Researcher: The target is a DUF5082 domain-containing protein from Enterococcus, possibly just one domain of it, and the binder is a nanobody of 114 residues.

Target sequence: MGTVEKQRKLQDLEEQFYQNKRQIHRQQEEIDHQLVNFRKETGQLVQKIMYLTKNDHWDSRQFYHQMEAIDRNLIHTAQNYARQLEEKEQELTRSYRKETERINETNY

Starting nanobody: QVQLVESGGGLVQAEGSLRLSCLVSGDISNVYWMGWYRQAPGKQREFVARIDSYGSTNYADSVRGRFTISKDNSKKTLYLQMGSLQPEDTAVYYCRLLASGIYWGQGTQVTVSS

Structure prediction before any mutation:
Amino acid sequence: MGTVEKQRKLQDLEEQFYQNKRQIHRQQEEIDHQLVNFRKETGQLVQKIMYLTKNDHWDSRQFYHQMEAIDRNLIHTAQNYARQLEEKEQELTRSYRKETERINETNY
Amino acid sequence: QVQLVESGGGLVQAEGSLRLSCLVSGDISNVYWMGWYRQAPGKQREFVARIDSYGSTNYADSVRGRFTISKDNSKKTLYLQMGSLQPEDTAVYYCRLLASGIYWGQGTQVTVSS
């Protein structure tokens, strides 16, 4: 068995695994930050529109309904993407463990 | 300022049940979702369950069918009902809130003995 070659392969594999895992976590954090910012900005916009139209005899029910639908669709989409990233991380971990075992069992 | 405090952890035998609670204090307006994560010794923190502001839930495959997430808005409390517990569920469980910011609790230990 080429001990130096096996150790190099395991180290390369580990480095790539943690790099990929860190990238997935950064993408998850970015989704969360963008959601927080979006709802904050959307809420401020709604308040401004209602203030600017307070003296108009305007039925605002359709506007609020549309804003709620946008928020619901965004949450649903973000939740689906977050789930996909979590599934990707689980598969990444499984692949890493399988390949680590294969390398440890290989005669070089 | 927002604080999350988990409780309800402990030692339980395999196939047992526990209910975790997460009490939220402070301004909790604009909640997107709340969730539970866990971290076993030597492992990275992993997703367990999430509930959004419209009541939709999502679970990790490893806990689906065994765990149930719920919330009580009047008590500002998030729950995780854990059933059919196995030694692999042993971890520190963290509550997480995505709202006007991103908040984590300090965690509660769950230990499942065989």

What is the site like?

Modeller: It lies on helices, where charged and polar side chains mix with hydrophobic ones. Numbering is sequential along each chain, with no antibody scheme. All structures and binding effects here are computed estimates, untested by experiment.

Researcher: I'm deciding whether to order T57L, in CDR2. Should it bind better or worse than the start?

Modeller: Worse, by prediction. It swaps a small polar side chain for a larger hydrophobic one, but neither version has a reliable placement on the target, so contacts can't explain the drop. The start remains the working design.

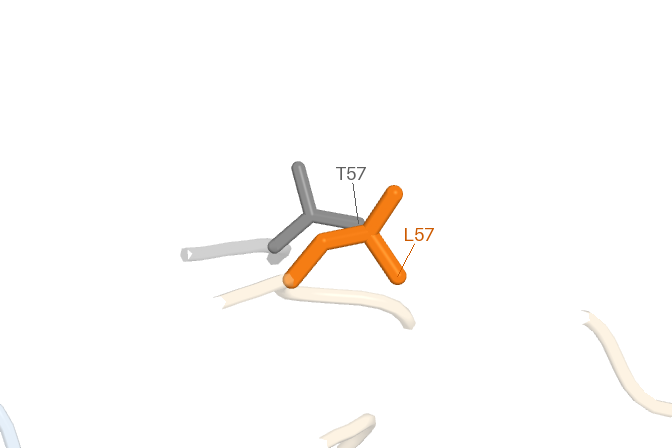
T57L, with no target residue near enough to draw; close-ups show the old side chain in gray, the new in orange and target residues in blue. Throughout, dashed lines are the polar contacts of just the one model drawn; the discussion ignores those that don't recur across predictions.

Researcher: Tell me whether L98K, in CDR3, affects binding.

Modeller: It seems to: predicted binding weakens. A positive charge replaces hydrophobic leucine and the binding mode stays uncertain, so Leu98 is kept.

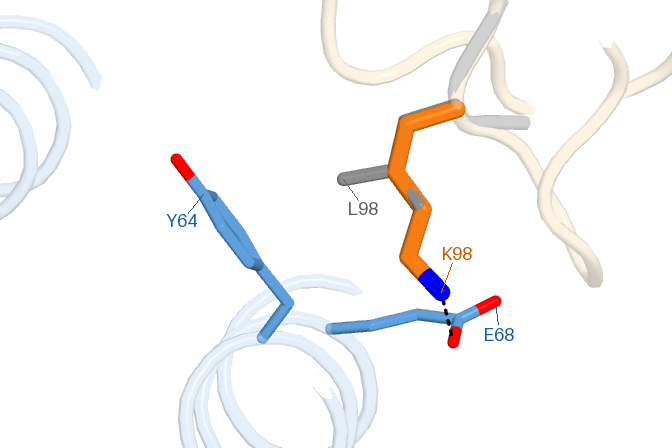
L98K, superimposed, with target Tyr64 and Glu68.

Researcher: Estimate whether S100Y, also in CDR3, improves, impairs or maintains binding.

Modeller: It likely impairs it. Tyrosine offers far more surface than serine, but no dependable interface emerges. Ser100 stays.

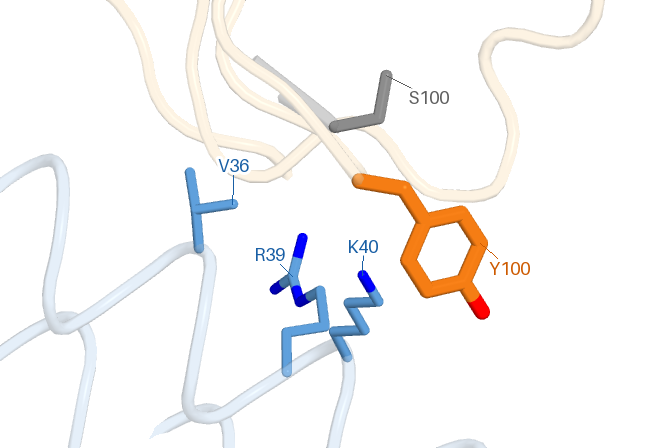
S100Y with target Val36, Arg39 and Lys40.

Researcher: Would R50G, in CDR2, bind better or worse?

Modeller: Worse; modelled binding drops. Glycine removes a long, positive side chain. With both placements uncertain I can't name a lost contact, and Arg50 stays.

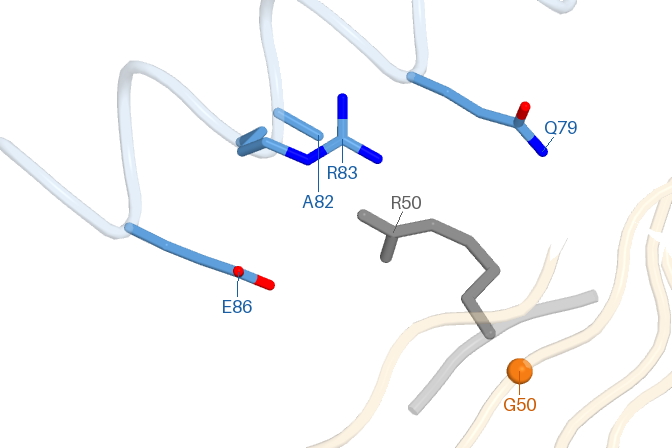
R50G with target Gln79, Ala82, Arg83 and Glu86.

Researcher: Does L98S make a difference?

Modeller: It seems to weaken predicted binding, again without a clear pose. Serine and lysine both fare worse than leucine, which suggests that hydrophobic character matters here.

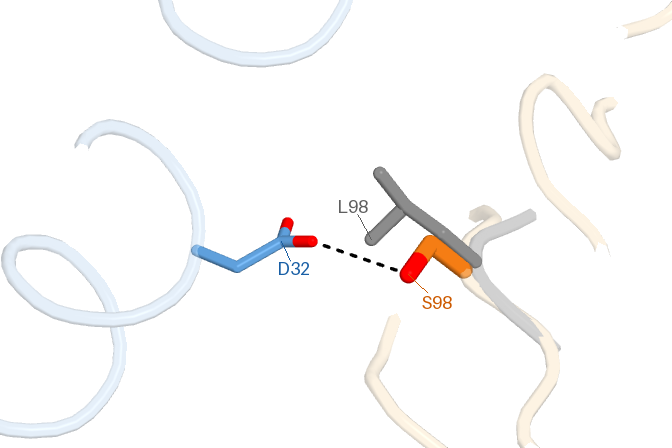
L98S, superimposed, with target Asp32.

Researcher: What is your estimate for Y54S/L98R/S100H?

Modeller: It likely impairs binding. CDR2 loses an aromatic ring while CDR3 gains a charge and an imidazole. The pose is unresolved and no one substitution can be blamed, so none is kept.

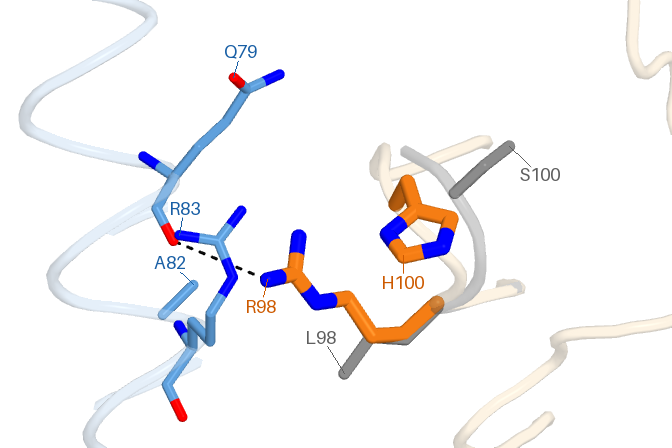
L98R and S100H, superimposed, with target Gln79, Ala82 and Arg83.

Researcher: Is Y54F/S56K/S100G a better or worse candidate to order?

Modeller: Worse, as predicted. It removes a hydroxyl and adds a charge in CDR2, and makes CDR3 more flexible. No trustworthy contacts explain the result, and the working design is unchanged.

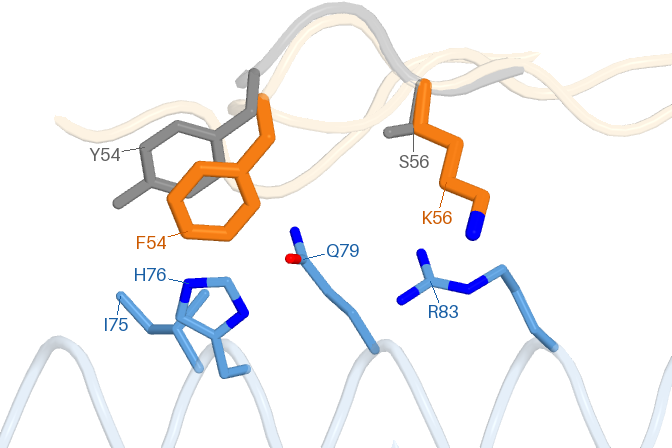
Y54F and S56K, superimposed, with target Ile75, His76, Gln79 and Arg83.

Researcher: Tell me whether I102V, in CDR3, affects binding.

Modeller: It seems to: predicted binding improves. The nanobody now has a credible placement, with Val102 resting against target Asp32. Valine is one carbon smaller than isoleucine and may fit more easily there, though I have no reliable earlier contacts to compare. This becomes the working design.

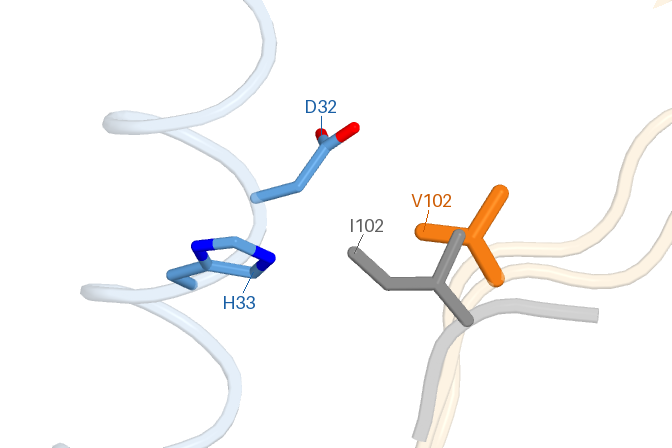
I102V with target Asp32 and His33.

Researcher: For the next step, estimate the effect of Y54F alone.

Modeller: It likely impairs binding severely. In the working design, the binder's Tyr54 hydrogen-bonds to target Asp71 and lies against target Arg72 and Ile75. Phenylalanine lacks only the hydroxyl, yet the pose becomes uncertain. I infer that the bond to Asp71 helps anchor CDR2, and Tyr54 stays.

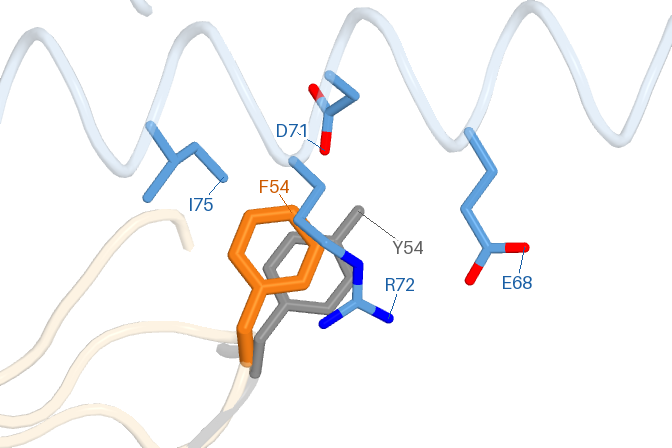
Y54F, superimposed, with target Glu68, Asp71, Arg72 and Ile75.

Researcher: Should R50M/G101S/V102I bind better or worse?

Modeller: Far worse, by prediction. The binder's Arg50 makes a salt bridge with target Glu86 and a hydrogen bond to target Gln79, and methionine can't replace that charge. In CDR3, Gly101 only grazes target Val36, while restoring Ile102 undoes the earlier improvement. The defined pose is lost, the causes can't be separated, and nothing carries forward.

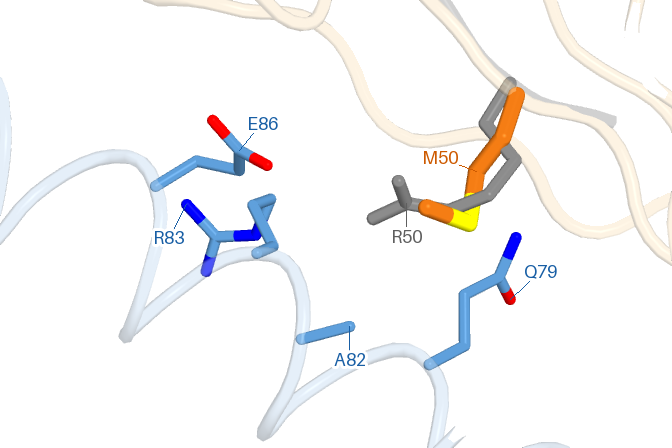
R50M with target Gln79, Ala82, Arg83 and Glu86.

Researcher: Does Y54L affect binding?

Modeller: It seems to: predicted binding weakens sharply, with no settled pose. Leucine is hydrophobic enough to suit target Ile75, but has no ring to lay against target Arg72 and no hydroxyl for target Asp71. Tyrosine stays.

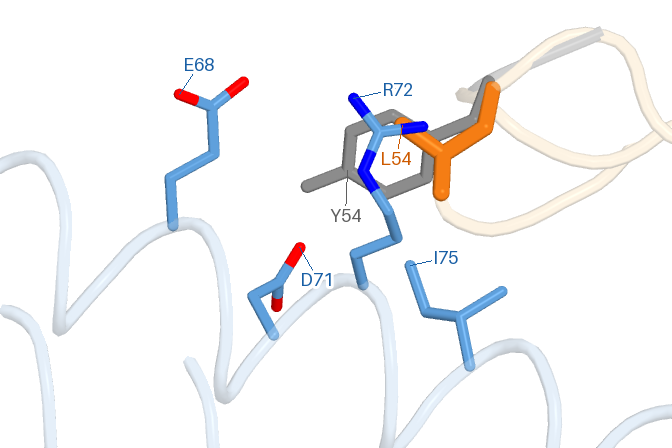
Y54L, superimposed, with target Glu68, Asp71, Arg72 and Ile75.

Researcher: Estimate what R50Q does.

Modeller: It likely impairs binding greatly, and the placement becomes unreliable. Glutamine can hydrogen-bond, but it is shorter than arginine and neutral, so it can't form the salt bridge to target Glu86. This lone substitution suggests that Arg50's charge, reach or both matter. Arginine stays.

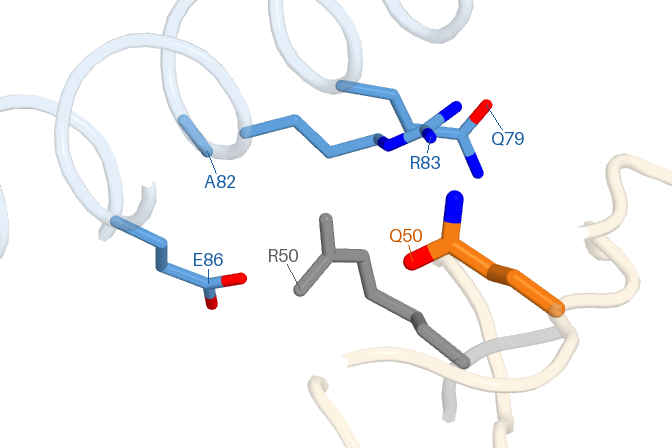
R50Q with target Gln79, Ala82, Arg83 and Glu86.

Researcher: Would Y54E be better or worse to order?

Modeller: Much worse; modelled binding drops and the pose is again uncertain. Glutamate might pair with target Arg72, but it would put a negative charge by target Asp71, where tyrosine donates a hydrogen bond. Phenylalanine, leucine and glutamate all lack that hydroxyl, which may be their shared problem. Tyr54 remains.

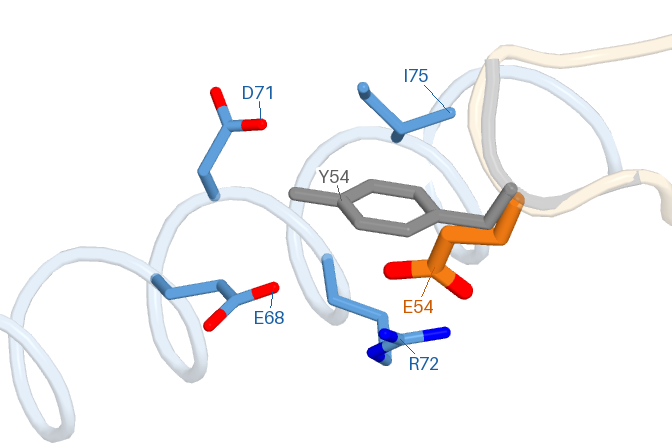
Y54E, superimposed, with target Glu68, Asp71, Arg72 and Ile75.

Researcher: Tell me whether G101L affects binding.

Modeller: It doesn't appear to, in the prediction. The binder's Gly101 brushes target Val36, and leucine finds no consistent partner. Elsewhere, binder Ser53 gains a hydrogen bond to target Arg39, binder Tyr54 leans on target Asp71, and binder Asp61 forms a salt bridge with target Arg83. These bring no clear net benefit, so Gly101 is kept.

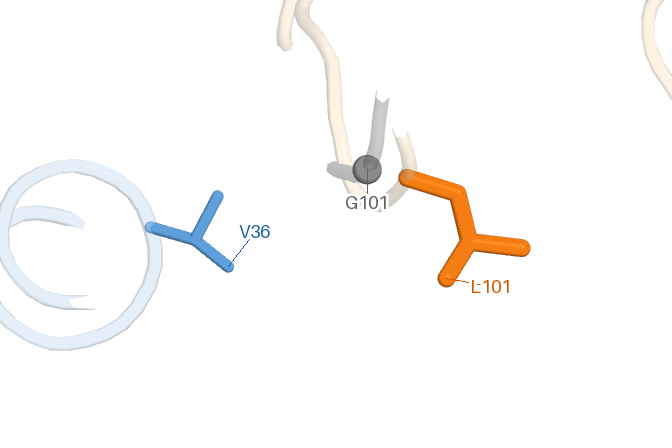
G101L with target Val36.

Researcher: What do you estimate for R50K/L98F/S100L?

Modeller: It likely impairs binding heavily, leaving no dependable pose. Lysine keeps the charge but lacks the guanidinium group that arginine can present to target Gln79 and Glu86. The binder's Leu98 nestles against target Asp32 and Leu35, where phenylalanine may be too bulky, and its Ser100 only skims target Val36. Any of the changes could contribute, and none is kept.

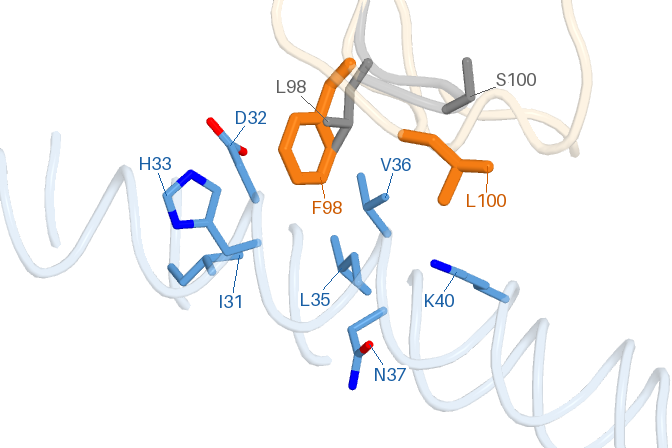
L98F and S100L, superimposed, with target residues including Asp32, Leu35 and Val36.

Researcher: Should S53D/N58S/A99S bind better or worse?

Modeller: Better; predicted binding improves. In CDR2, Ser53 makes only glancing contact with target Arg39 and Ile75, whereas Asp53 forms a salt bridge with Arg39. Binder position 58 goes from resting on target Gln79 to lightly touching Gln79 and Arg83, and position 99 in CDR3 still just grazes target Val36. Binder Trp33 also gains contact with target Ile31, though binder Asp61 comes near the like-charged target Glu87. The salt bridge is a plausible reason for the gain, but this step doesn't isolate it. All three substitutions join the working design.

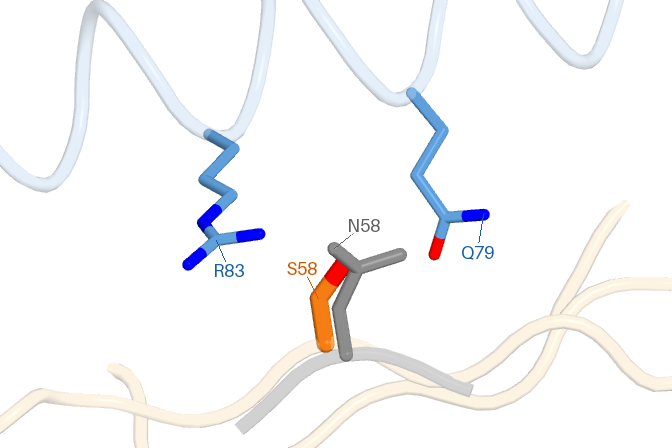
N58S with target Gln79 and Arg83.

Researcher: Does D53G/Y54F/V102S change binding?

Modeller: It seems to: predicted binding weakens greatly and the pose becomes uncertain. It removes the charge paired with target Arg39, the hydroxyl bonded to target Asp71 and the valine against target Asp32. Y54F is very damaging alone, so this says little about the other two. The working design stands.

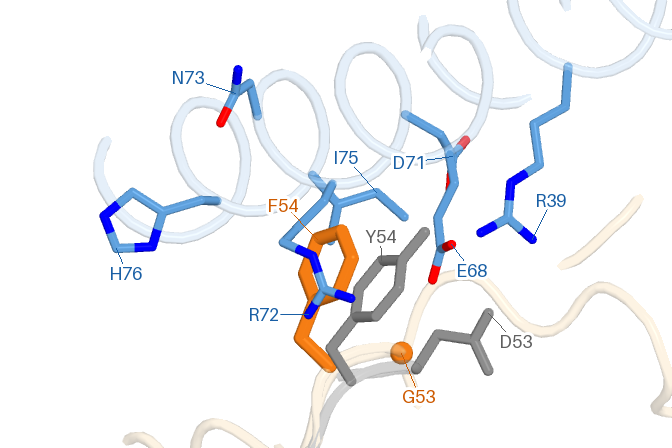
D53G and Y54F, superimposed, with target residues including Arg39, Asp71, Arg72 and Ile75.

Researcher: Estimate whether Y32I, in CDR1, improves, impairs or maintains binding.

Modeller: It likely improves it by a large margin. The binder's Tyr32 sits against target Leu35, Val36, Arg39 and Ile75, and hydrogen-bonds to the backbone of Leu35 and Arg39. Isoleucine keeps the same neighbours without those bonds. A backbone hydrogen bond from binder Asn30 to target Arg39 also goes, as does a like-charge approach between binder Lys43 and target Arg97. I infer that a compact, branched side chain fits this largely hydrophobic patch well enough to outweigh the lost bonds. Ile32 enters the working design.

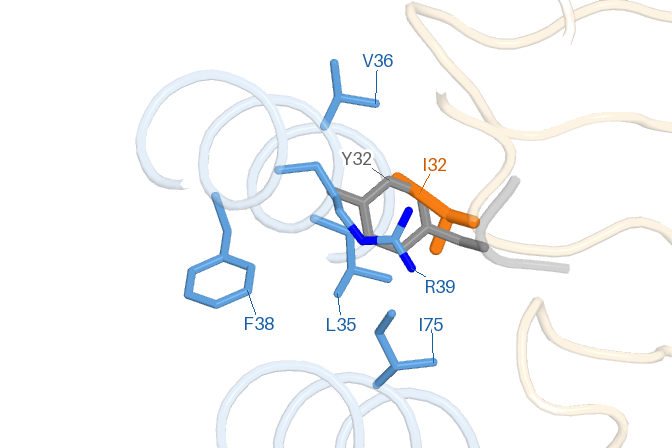
Y32I with target Leu35, Val36, Phe38, Arg39 and Ile75.

Researcher: Would S100D bind better or worse?

Modeller: Neither; it is predicted to be about the same. Aspartate, like serine, only brushes target Val36, and its charge finds no partner. Binder Lys43 also moves back near target Arg97. Ser100 stays.

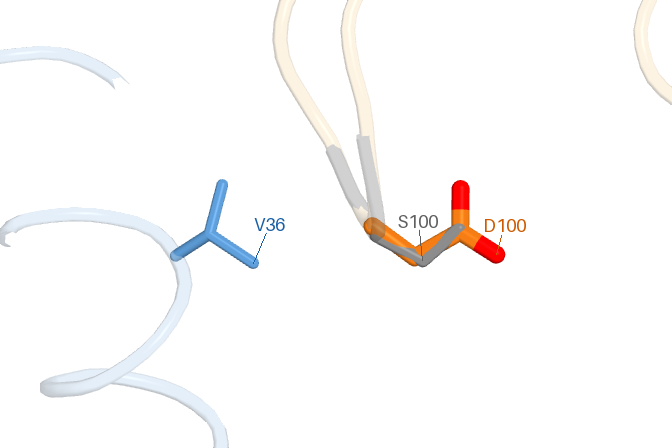
S100D with target Val36.

Researcher: Which design comes out best overall?

Modeller: The one carrying Y32I/S53D/N58S/A99S/I102V. It is predicted to bind far better than the start, with a confidently modelled interface.

Its sequence is: QVQLVESGGGLVQAEGSLRLSCLVSGDISNVIWMGWYRQAPGKQREFVARIDDYGSTSYADSVRGRFTISKDNSKKTLYLQMGSLQPEDTAVYYCRLLSSGVYWGQGTQVTVSS

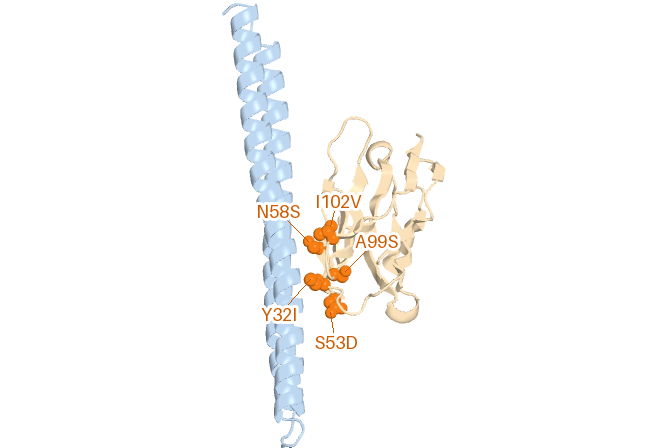
The whole final complex, with the target in pale blue, the binder in pale orange and side chains that differ from the start as orange spheres.

Researcher: So what does this target want from a binder?

Modeller: The predictions favor a hydrophobic core with matched polar groups around it. At binder position 32, they prefer isoleucine to tyrosine against target Leu35, Val36, Arg39 and Ile75. Binder Trp33 covers target Ile31, Leu35, Ala78 and Gln79, while the aliphatic Leu98 and Val102 meet the helix around target Asp32.

In CDR2, they favor arginine at 50 for target Glu86, tyrosine at 54 for its ring and its hydrogen bond to target Asp71, and, less certainly, aspartate at 53 for target Arg39. Supporting contacts, never varied here, include binder Arg96 pairing with target Asp32, binder Asp52 bonding to target Gln79, and framework Gln44 and Phe47 reaching target Lys21 and Arg83 respectively.

The predictions argue against replacing the binder's Arg50 or Tyr54, making position 98 polar or charged, or returning to isoleucine at 102. Aspartate at 100 and leucine at 101, both at the fringe of the interface, offer no expected gain.